Scientist: The target is a bacterial cytidine deaminase, with this sequence: MARALELARGALAAGEPPFGALVVAPDGAILAEATDEVNGRRDMTWHAEVGAVRRACAAAGPDLRGTTLYTTVEPCPMCFTAAWLARVSRVVFGCTMQEVTRATGGAQRELVVAAAWMNARSGAPLDLLGGVLGARCLELFRGR

The starting minibinder is: QFDREEERRLEEEAREEARRKGEEFLAIAESGSDEELLKGYEELLYDGNGSAIYEFRDNPRFREAVARAEALL

Predicted complex (target, then binder):
């Protein structure tokens, strides 16, 4: 999580939304890192989590069993689905989409469908854990 | 620089919090009104980041409580 937070801070400094993500192998090796690149790529789907999953798949094959996705904010439905399809074994996140929506007064548009609700109904739930460095992740959305 | 033990500690703390929130939800389900149950479920999913859902996925009492709450939606 600390590395994902560093990535998110770098994205903010570069004029991107402050989201950071990485995929880690079972032995602790970082397979891929990503930040939001929505503005830089002119692609509204280029979320940190999607970028990290894409890069990890390219590096280690499309099957990511045994890996952990670390991300600063609760994955939205698109990002959760990307991780799930790639068979990521564990997703660890900081703050929630609802917390970000509150902190930004709705300026950060979030599709607030709980990742936990989707996970429970998926038929093959992955290990989903939030609240790791959550306050630190949320701070990036407060003020300028 | 190397902070592997701190990462493990932070994750264990988050899991312990998830367990505590799941137990709170179970207590509401056993003694609370339908309105309290529904409110507790919404809090569990959104204010509580939903981690209890995975933690208690195999608990029959928890599954029943969730089913009751969802039937009220």
């Amino acid at each position: 999580m600390a590395r994902a937070l560093e990535l998110a801070r770098g994205a903010l400094a570069a004029g991107e939304p402050p989201f950071g993500a990485l995929v880690v192998a079972p032995d602790g090796a970082i397979l891929a890192e990503a930040t939001d690149e929505v503005n830089g790529r002119r692609d509204m789907t280029w979320h940190a989590e999607v970028g990290a999953v894409r890069r990890a798949c390219a590096a280690a094959g499309p099957d990511l069993r045994g890996t952990t996705l670390y991300t600063t904010v609760e994955p939205c439905p698109m990002c959760f689905t990307a991780a799930w399809l790639a068979r990521v074994s564990r997703v660890v996140f900081g703050c929630t989409m609802q917390e970000v929506t509150r902190a930004t007064g709705g300026a950060q548009r979030e599709l607030v469908v709980a990742a936990a609700w989707m996970n429970a109904r998926s038929g093959a739930p992955l290990d989903l854990l939030g609240g790791v460095l959550g306050a630190r992740c949320l701070e990036l959305f407060r003020g300028r | 620089q190397f902070d592997r033990e701190e990462e493990r500690r932070l994750e264990e703390e988050a899991r312990e919090e998830a367990r505590r929130k799941g137990e709170e939800f179970l207590a509401i389900a056993e003694s609370g009104s339908d309105e309290e149950l529904l409110k507790g479920y919404e809090e569990l999913l959104y204010d509580g980041n939903g981690s209890a859902i995975y933690e208690f996925r195999d608990n029959p009492r928890f599954r029943e409580a969730v089913a009751r709450a969802e039937a009220l939606l």

All structures and binding outcomes here are computational predictions, not experimental measurements.

What does E7→I/E70→T do to the binder's affinity for the target?

Colleague: It lowers the predicted affinity. Binder E7 hydrogen-bonds to the backbone of target M1, whereas isoleucine only grazes target A2 and L133. Binder E70 makes a hydrogen bond to target W117 and a salt bridge with R121, and threonine keeps neither. Either loss could matter.

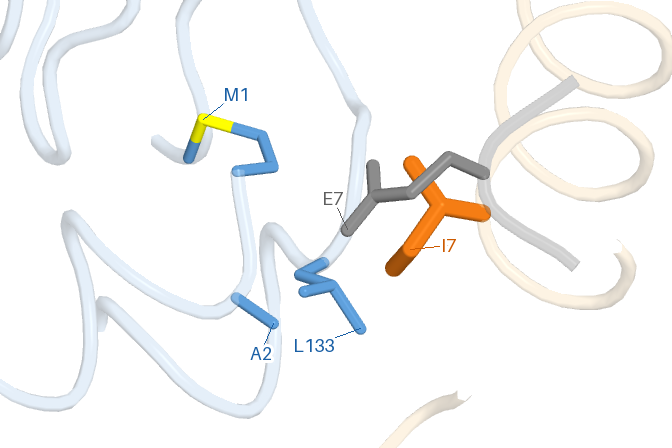
E7→I, with the old side chain in gray, the new one in orange, and target M1, A2 and L133 in blue. These views use one predicted model apiece and draw its polar contacts as dashes; only those that persist from model to model count as bonds in the text.

Scientist: True or false: the Y54→W variant binds less tightly than the parent sequence.

Colleague: False; it is predicted to bind more tightly, and becomes the parent sequence. In the binder's third helix, both rings lie against target P125, L126 and D127. Tryptophan adds a hydrogen bond to D127, so its indole NH probably supplies a well-placed donor.

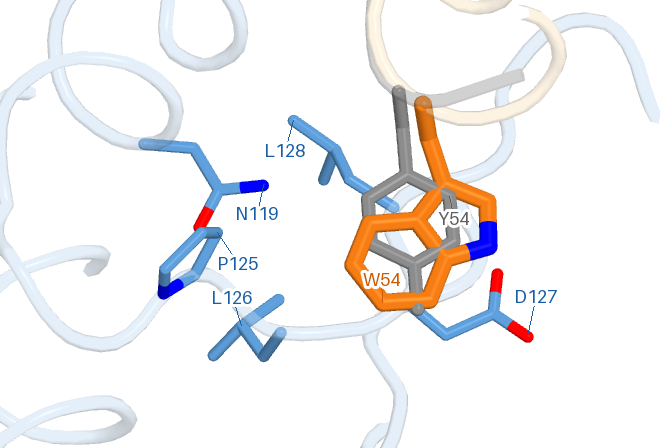
Y54→W beside target P125, L126 and D127.

Scientist: Is R4→Y/G50→D better, worse or a tie?

Colleague: Far worse, by prediction. Tyrosine keeps binder R4's hydrogen bond to the target D27 backbone and adds contact with G28. Aspartate in the binder's loop finds no lasting partner, and neighboring N49 loses target F93. The loop may need glycine's small size, but the two effects aren't separated.

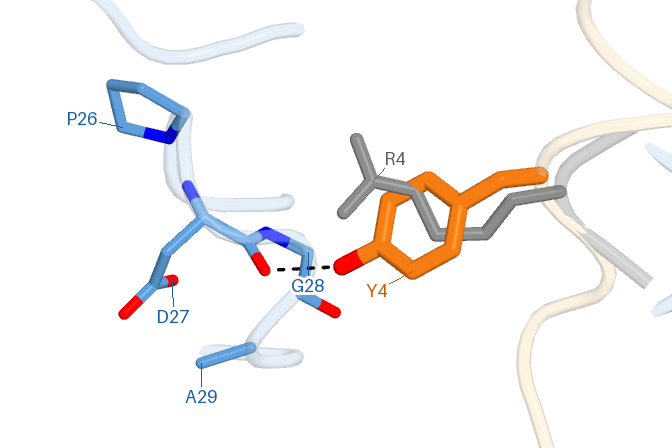
R4→Y near target D27 and G28.

Scientist: Would A14→D make a stronger or a weaker candidate?

Colleague: Much weaker, the predictions suggest. A14, in the binder's first helix, rests against target L129. With aspartate, the binder cannot be placed reliably, so its new contacts are unknown. Burying a charge against leucine is a plausible cost.

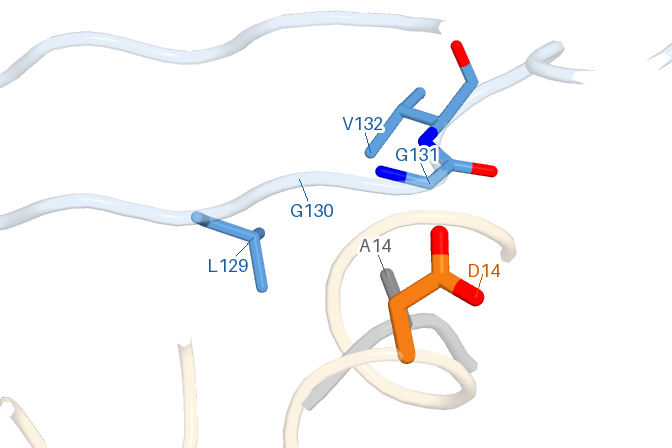
A14→D with target L129, G130, G131 and V132.

Scientist: Would you expect E7→Q/W54→Y to loosen the binder's hold?

Colleague: Yes, the modelled hold loosens. Glutamine preserves binder E7's contacts with the target M1 backbone and Y70, while tyrosine gives up the hydrogen bond to target D127. Undoing the earlier gain could explain the result, leaving glutamine's own effect uncertain.

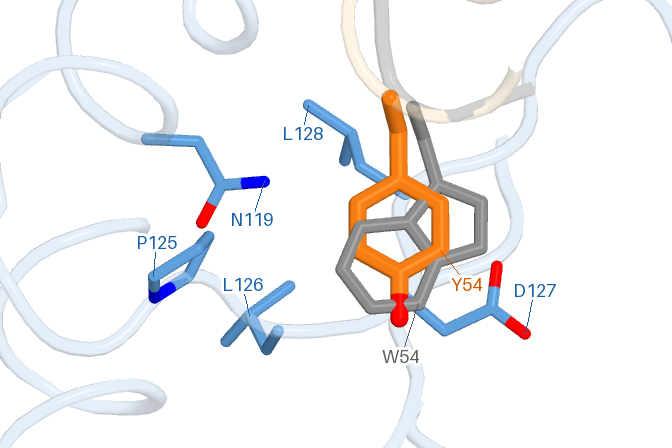
W54→Y beside target P125, L126 and D127.

Scientist: How does G50→W affect affinity?

Colleague: Computed affinity falls sharply. Binder G50 only brushes target A116. Tryptophan reaches target F93, T96 and G130, but binder N49 loses F93 and G130, and binder I53 loses A116. The bulky ring seems to make its contacts at its neighbors' expense.

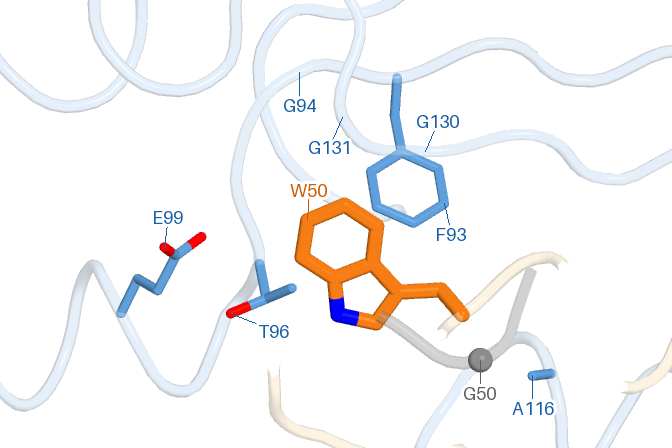
G50→W among target F93, T96, A116 and G130.

Scientist: True or false: R15→S/Y46→W binds less tightly than the parent sequence.

Colleague: True, as predicted binding goes. Binder R15 forms a salt bridge with target D127 and leans on L129, though it sits near the target's positive R90. Serine retains just a faint touch on L129. Tryptophan adds target Q98 and V113 to tyrosine's V112 and A114, while binder I53 loses target A116. The wider aromatic contact apparently doesn't offset the losses.

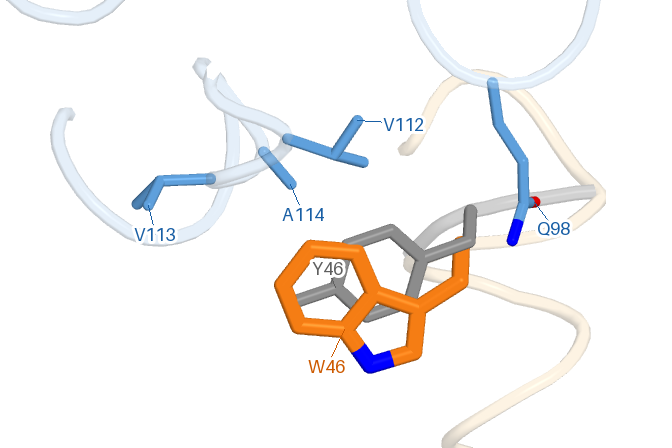
Y46→W with target Q98, V112, V113 and A114.

Scientist: How would you tag I53→V/W54→N: better, worse or tie?

Colleague: Worse, in the predictions. Binder I53 sits against target A116, which the shorter valine only skims. Asparagine hydrogen-bonds to target D127 and the L128 backbone, but lacks tryptophan's contact with P125 and L126. This helix probably needs nonpolar bulk as well as hydrogen bonds.

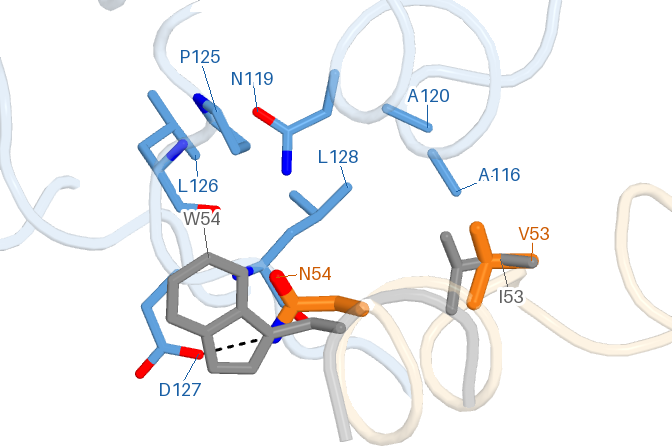
I53→V/W54→N near target A116, P125, L126, D127 and L128.

Scientist: Is Q1→S/L73→E a stronger or a weaker candidate?

Colleague: Stronger, it seems from the predictions, and both substitutions join the parent sequence. They lie at the binder's two ends, where neither original residue engages the target consistently. Serine only brushes target E6, and glutamate finds no regular partner. The contacts don't explain the gain.

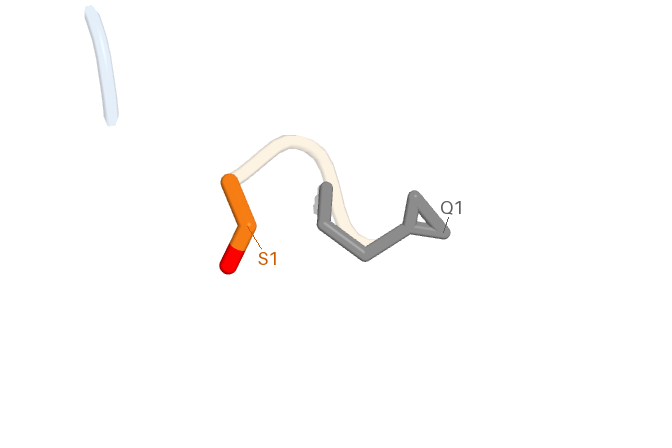
Q1→S, with no target residue close enough to be drawn.

Scientist: Would L10→I/Y46→F loosen the hold?

Colleague: Yes, the predicted hold loosens greatly. Isoleucine still meets target V132 and L133. Phenylalanine keeps target V112 and A114 but lacks the Q98 contact tyrosine makes in this parent sequence. Binder F2, E7 and N49 lose target V24, Y70 and F93, respectively, although binder E11 gains V132. Either altered branching or the missing hydroxyl might shift the fit.

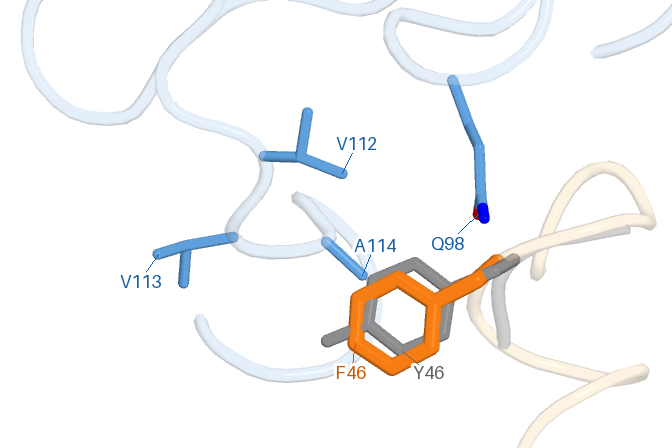
Y46→F with target Q98, V112 and A114.

Scientist: What does R4→H/E70→Q do to affinity?

Colleague: It lowers computed affinity substantially. Histidine drops arginine's contacts with target D27 and G28. Neutral glutamine, in the binder's fourth helix, touches target R121 but cannot form the salt bridge. Other contacts shift both ways, so the lost charge pair is only one possible cause.

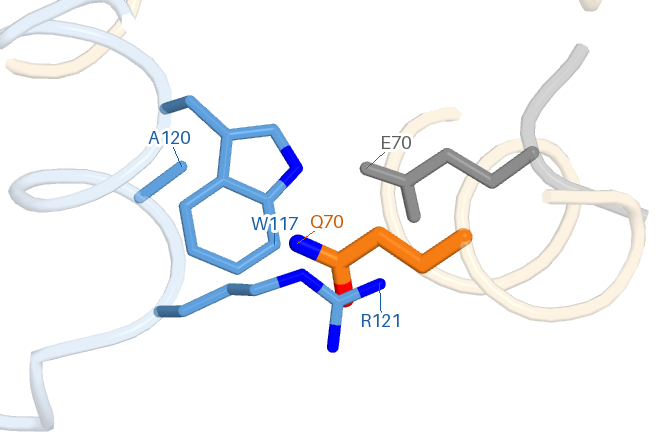
E70→Q near target W117, A120 and R121.

Scientist: True or false: F2→V weakens binding.

Colleague: True; predicted binding is far weaker. In the binder's opening loop, F2 lies against target V24 and Y70. Valine holds neither, and binder L10 loses target V132, though binder E7 gains some contact with M1. Valine is probably too short to replace the ring.

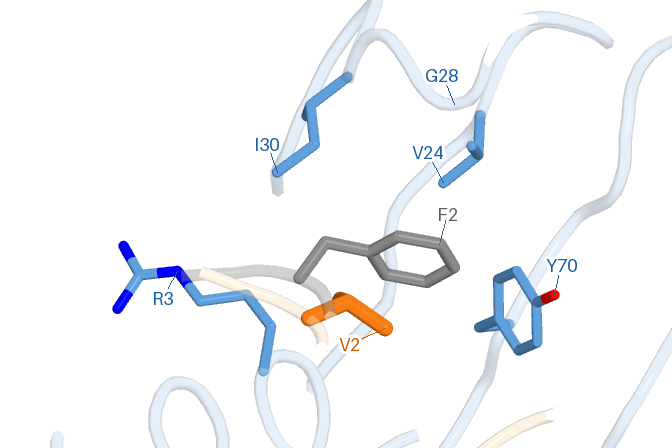
F2→V with target V24 and Y70.

Scientist: Better, worse or tie for E7→L?

Colleague: Far worse, as modelled. Leucine's side chain cannot hydrogen-bond to the target M1 backbone and only grazes M1, Y70 and V132. Binder F2 and R4 also lose contacts, despite gains at binder L45 and S51. Glutamate may help seat the start of the first helix.

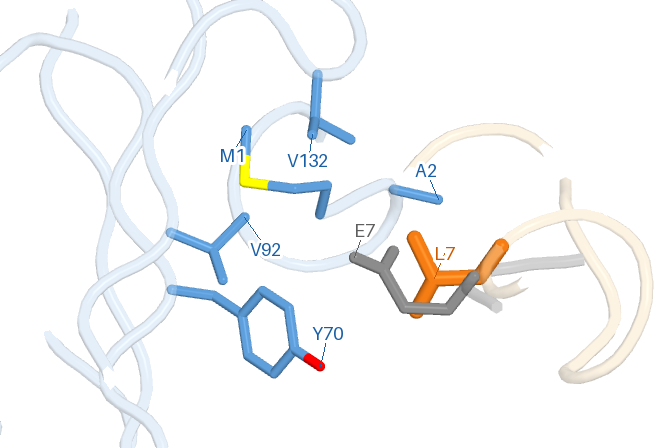
E7→L near target M1, Y70 and V132.

Scientist: Would R4→P/E43→Y be a stronger or a weaker candidate?

Colleague: It is predicted to be stronger, and becomes the parent sequence. Proline gives up target D27 and G28, and neither residue at binder position 43 has a lasting target partner. Binder L45 gains contact with target A116, so the benefit may be indirect, with no way to credit either substitution alone. Arginine's contacts do appear dispensable.

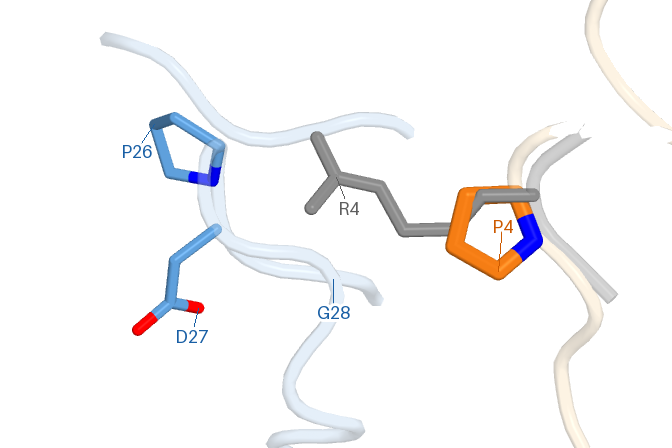
R4→P near target P26, D27 and G28.

Scientist: Do you expect L45→R to loosen the hold?

Colleague: Yes, it is expected to loosen. From the binder's second helix, L45 covers target A114, A116 and W117. Arginine keeps only W117. A compact hydrophobic side chain likely suits those alanines better than a long, charged one.

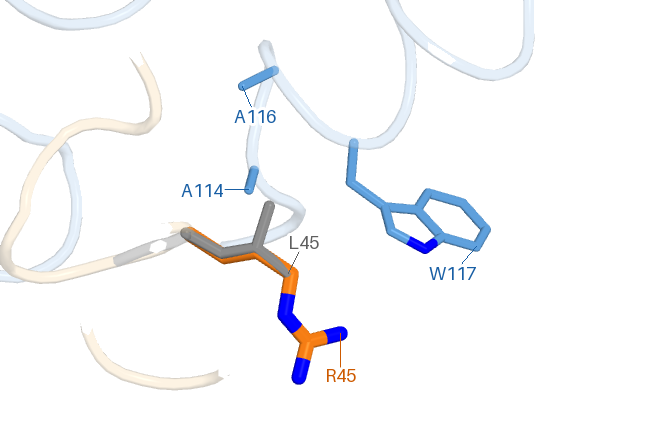
L45→R with target A114, A116 and W117.

Scientist: What happens to affinity with E11→N/R15→I?

Colleague: Predicted affinity drops. Binder E11 pairs with target R90, hydrogen-bonds to Y70 and touches V92, while binder R15 pairs with target D127. Both replacements keep only their contact with target L129. Removing the possible repulsion between R15 and R90 apparently doesn't make up for the lost polar network.

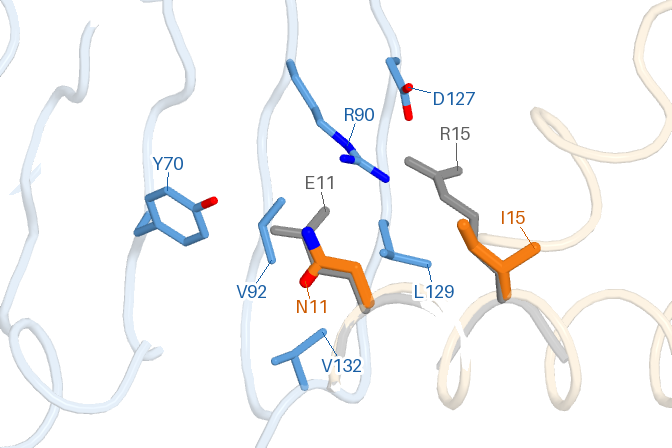
E11→N/R15→I among target Y70, R90, D127 and L129.

Scientist: True or false: F2→Y/Y46→W binds less tightly than the parent sequence.

Colleague: True, and by a wide predicted margin. Tyrosine fails to keep binder F2's contact with target Y70, and binder L10 loses target V132. Tryptophan retains target V112 and A114 and adds Q98. The losses resemble those with F2→V, which casts suspicion on position 2 without clearing tryptophan.

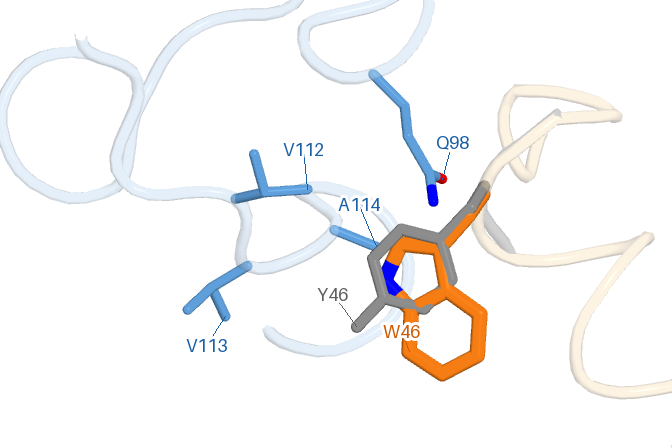
Y46→W beside target Q98, V112 and A114.

Scientist: Which tag fits L10→E: better, worse or tie?

Colleague: Worse, by computation. Binder L10 nestles against target V132 and L133, and glutamate keeps only L133. Binder F2 and E7 both lose target Y70, although E7 gains a hydrogen bond to the target A2 backbone. A charge probably fits this greasy patch poorly.

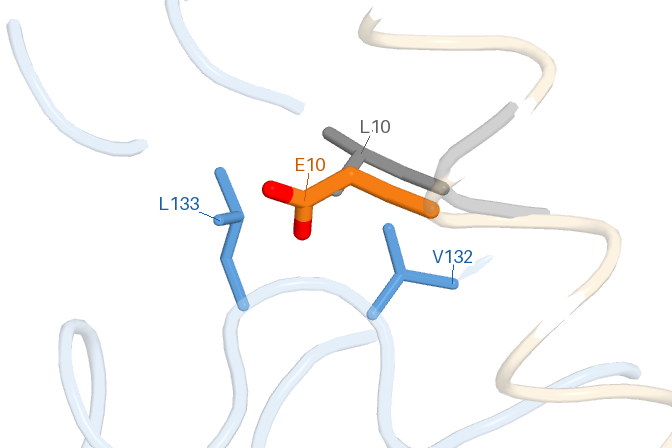
L10→E with target V132 and L133.

Scientist: Which design comes out best overall?

Colleague: The one carrying Q1→S/R4→P/E43→Y/Y54→W/L73→E. It is predicted to bind far better than the starting design, with a confidently modelled interface. Its sequence is: SFDPEEERRLEEEAREEARRKGEEFLAIAESGSDEELLKGYEYLLYDGNGSAIWEFRDNPRFREAVARAEALE

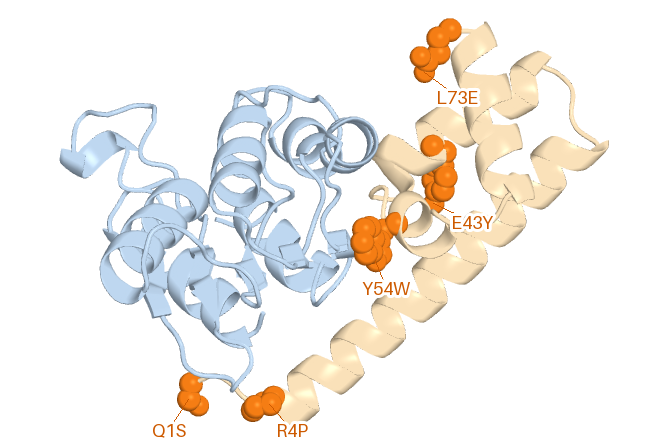
The final complex, with the target in pale blue, the binder in pale orange, and side chains that differ from the start as orange spheres.

Scientist: So what does this target want from a binder?

Colleague: The predictions favor hydrophobic contact bordered by matched polar groups. On the binder, that means phenylalanine at position 2 against target Y70, leucine at 10 against V132 and L133, alanine at 14 against L129, and leucine at 45 across A114, A116 and W117. Tryptophan at 54 is the clearest single gain, covering the target from P125 to D127 while donating a hydrogen bond.

They also favor binder E7 at the target M1 backbone, and binder E11, R15 and E70 opposite target R90, D127 and R121, respectively. Support for those salt bridges, and for keeping binder Y46 and I53, comes only from paired substitutions.

The predictions argue against charges at binder positions 10, 14 and 45, valine at 2, leucine at 7, and bulk in place of G50, where new contacts seem to displace those the neighboring residues already make.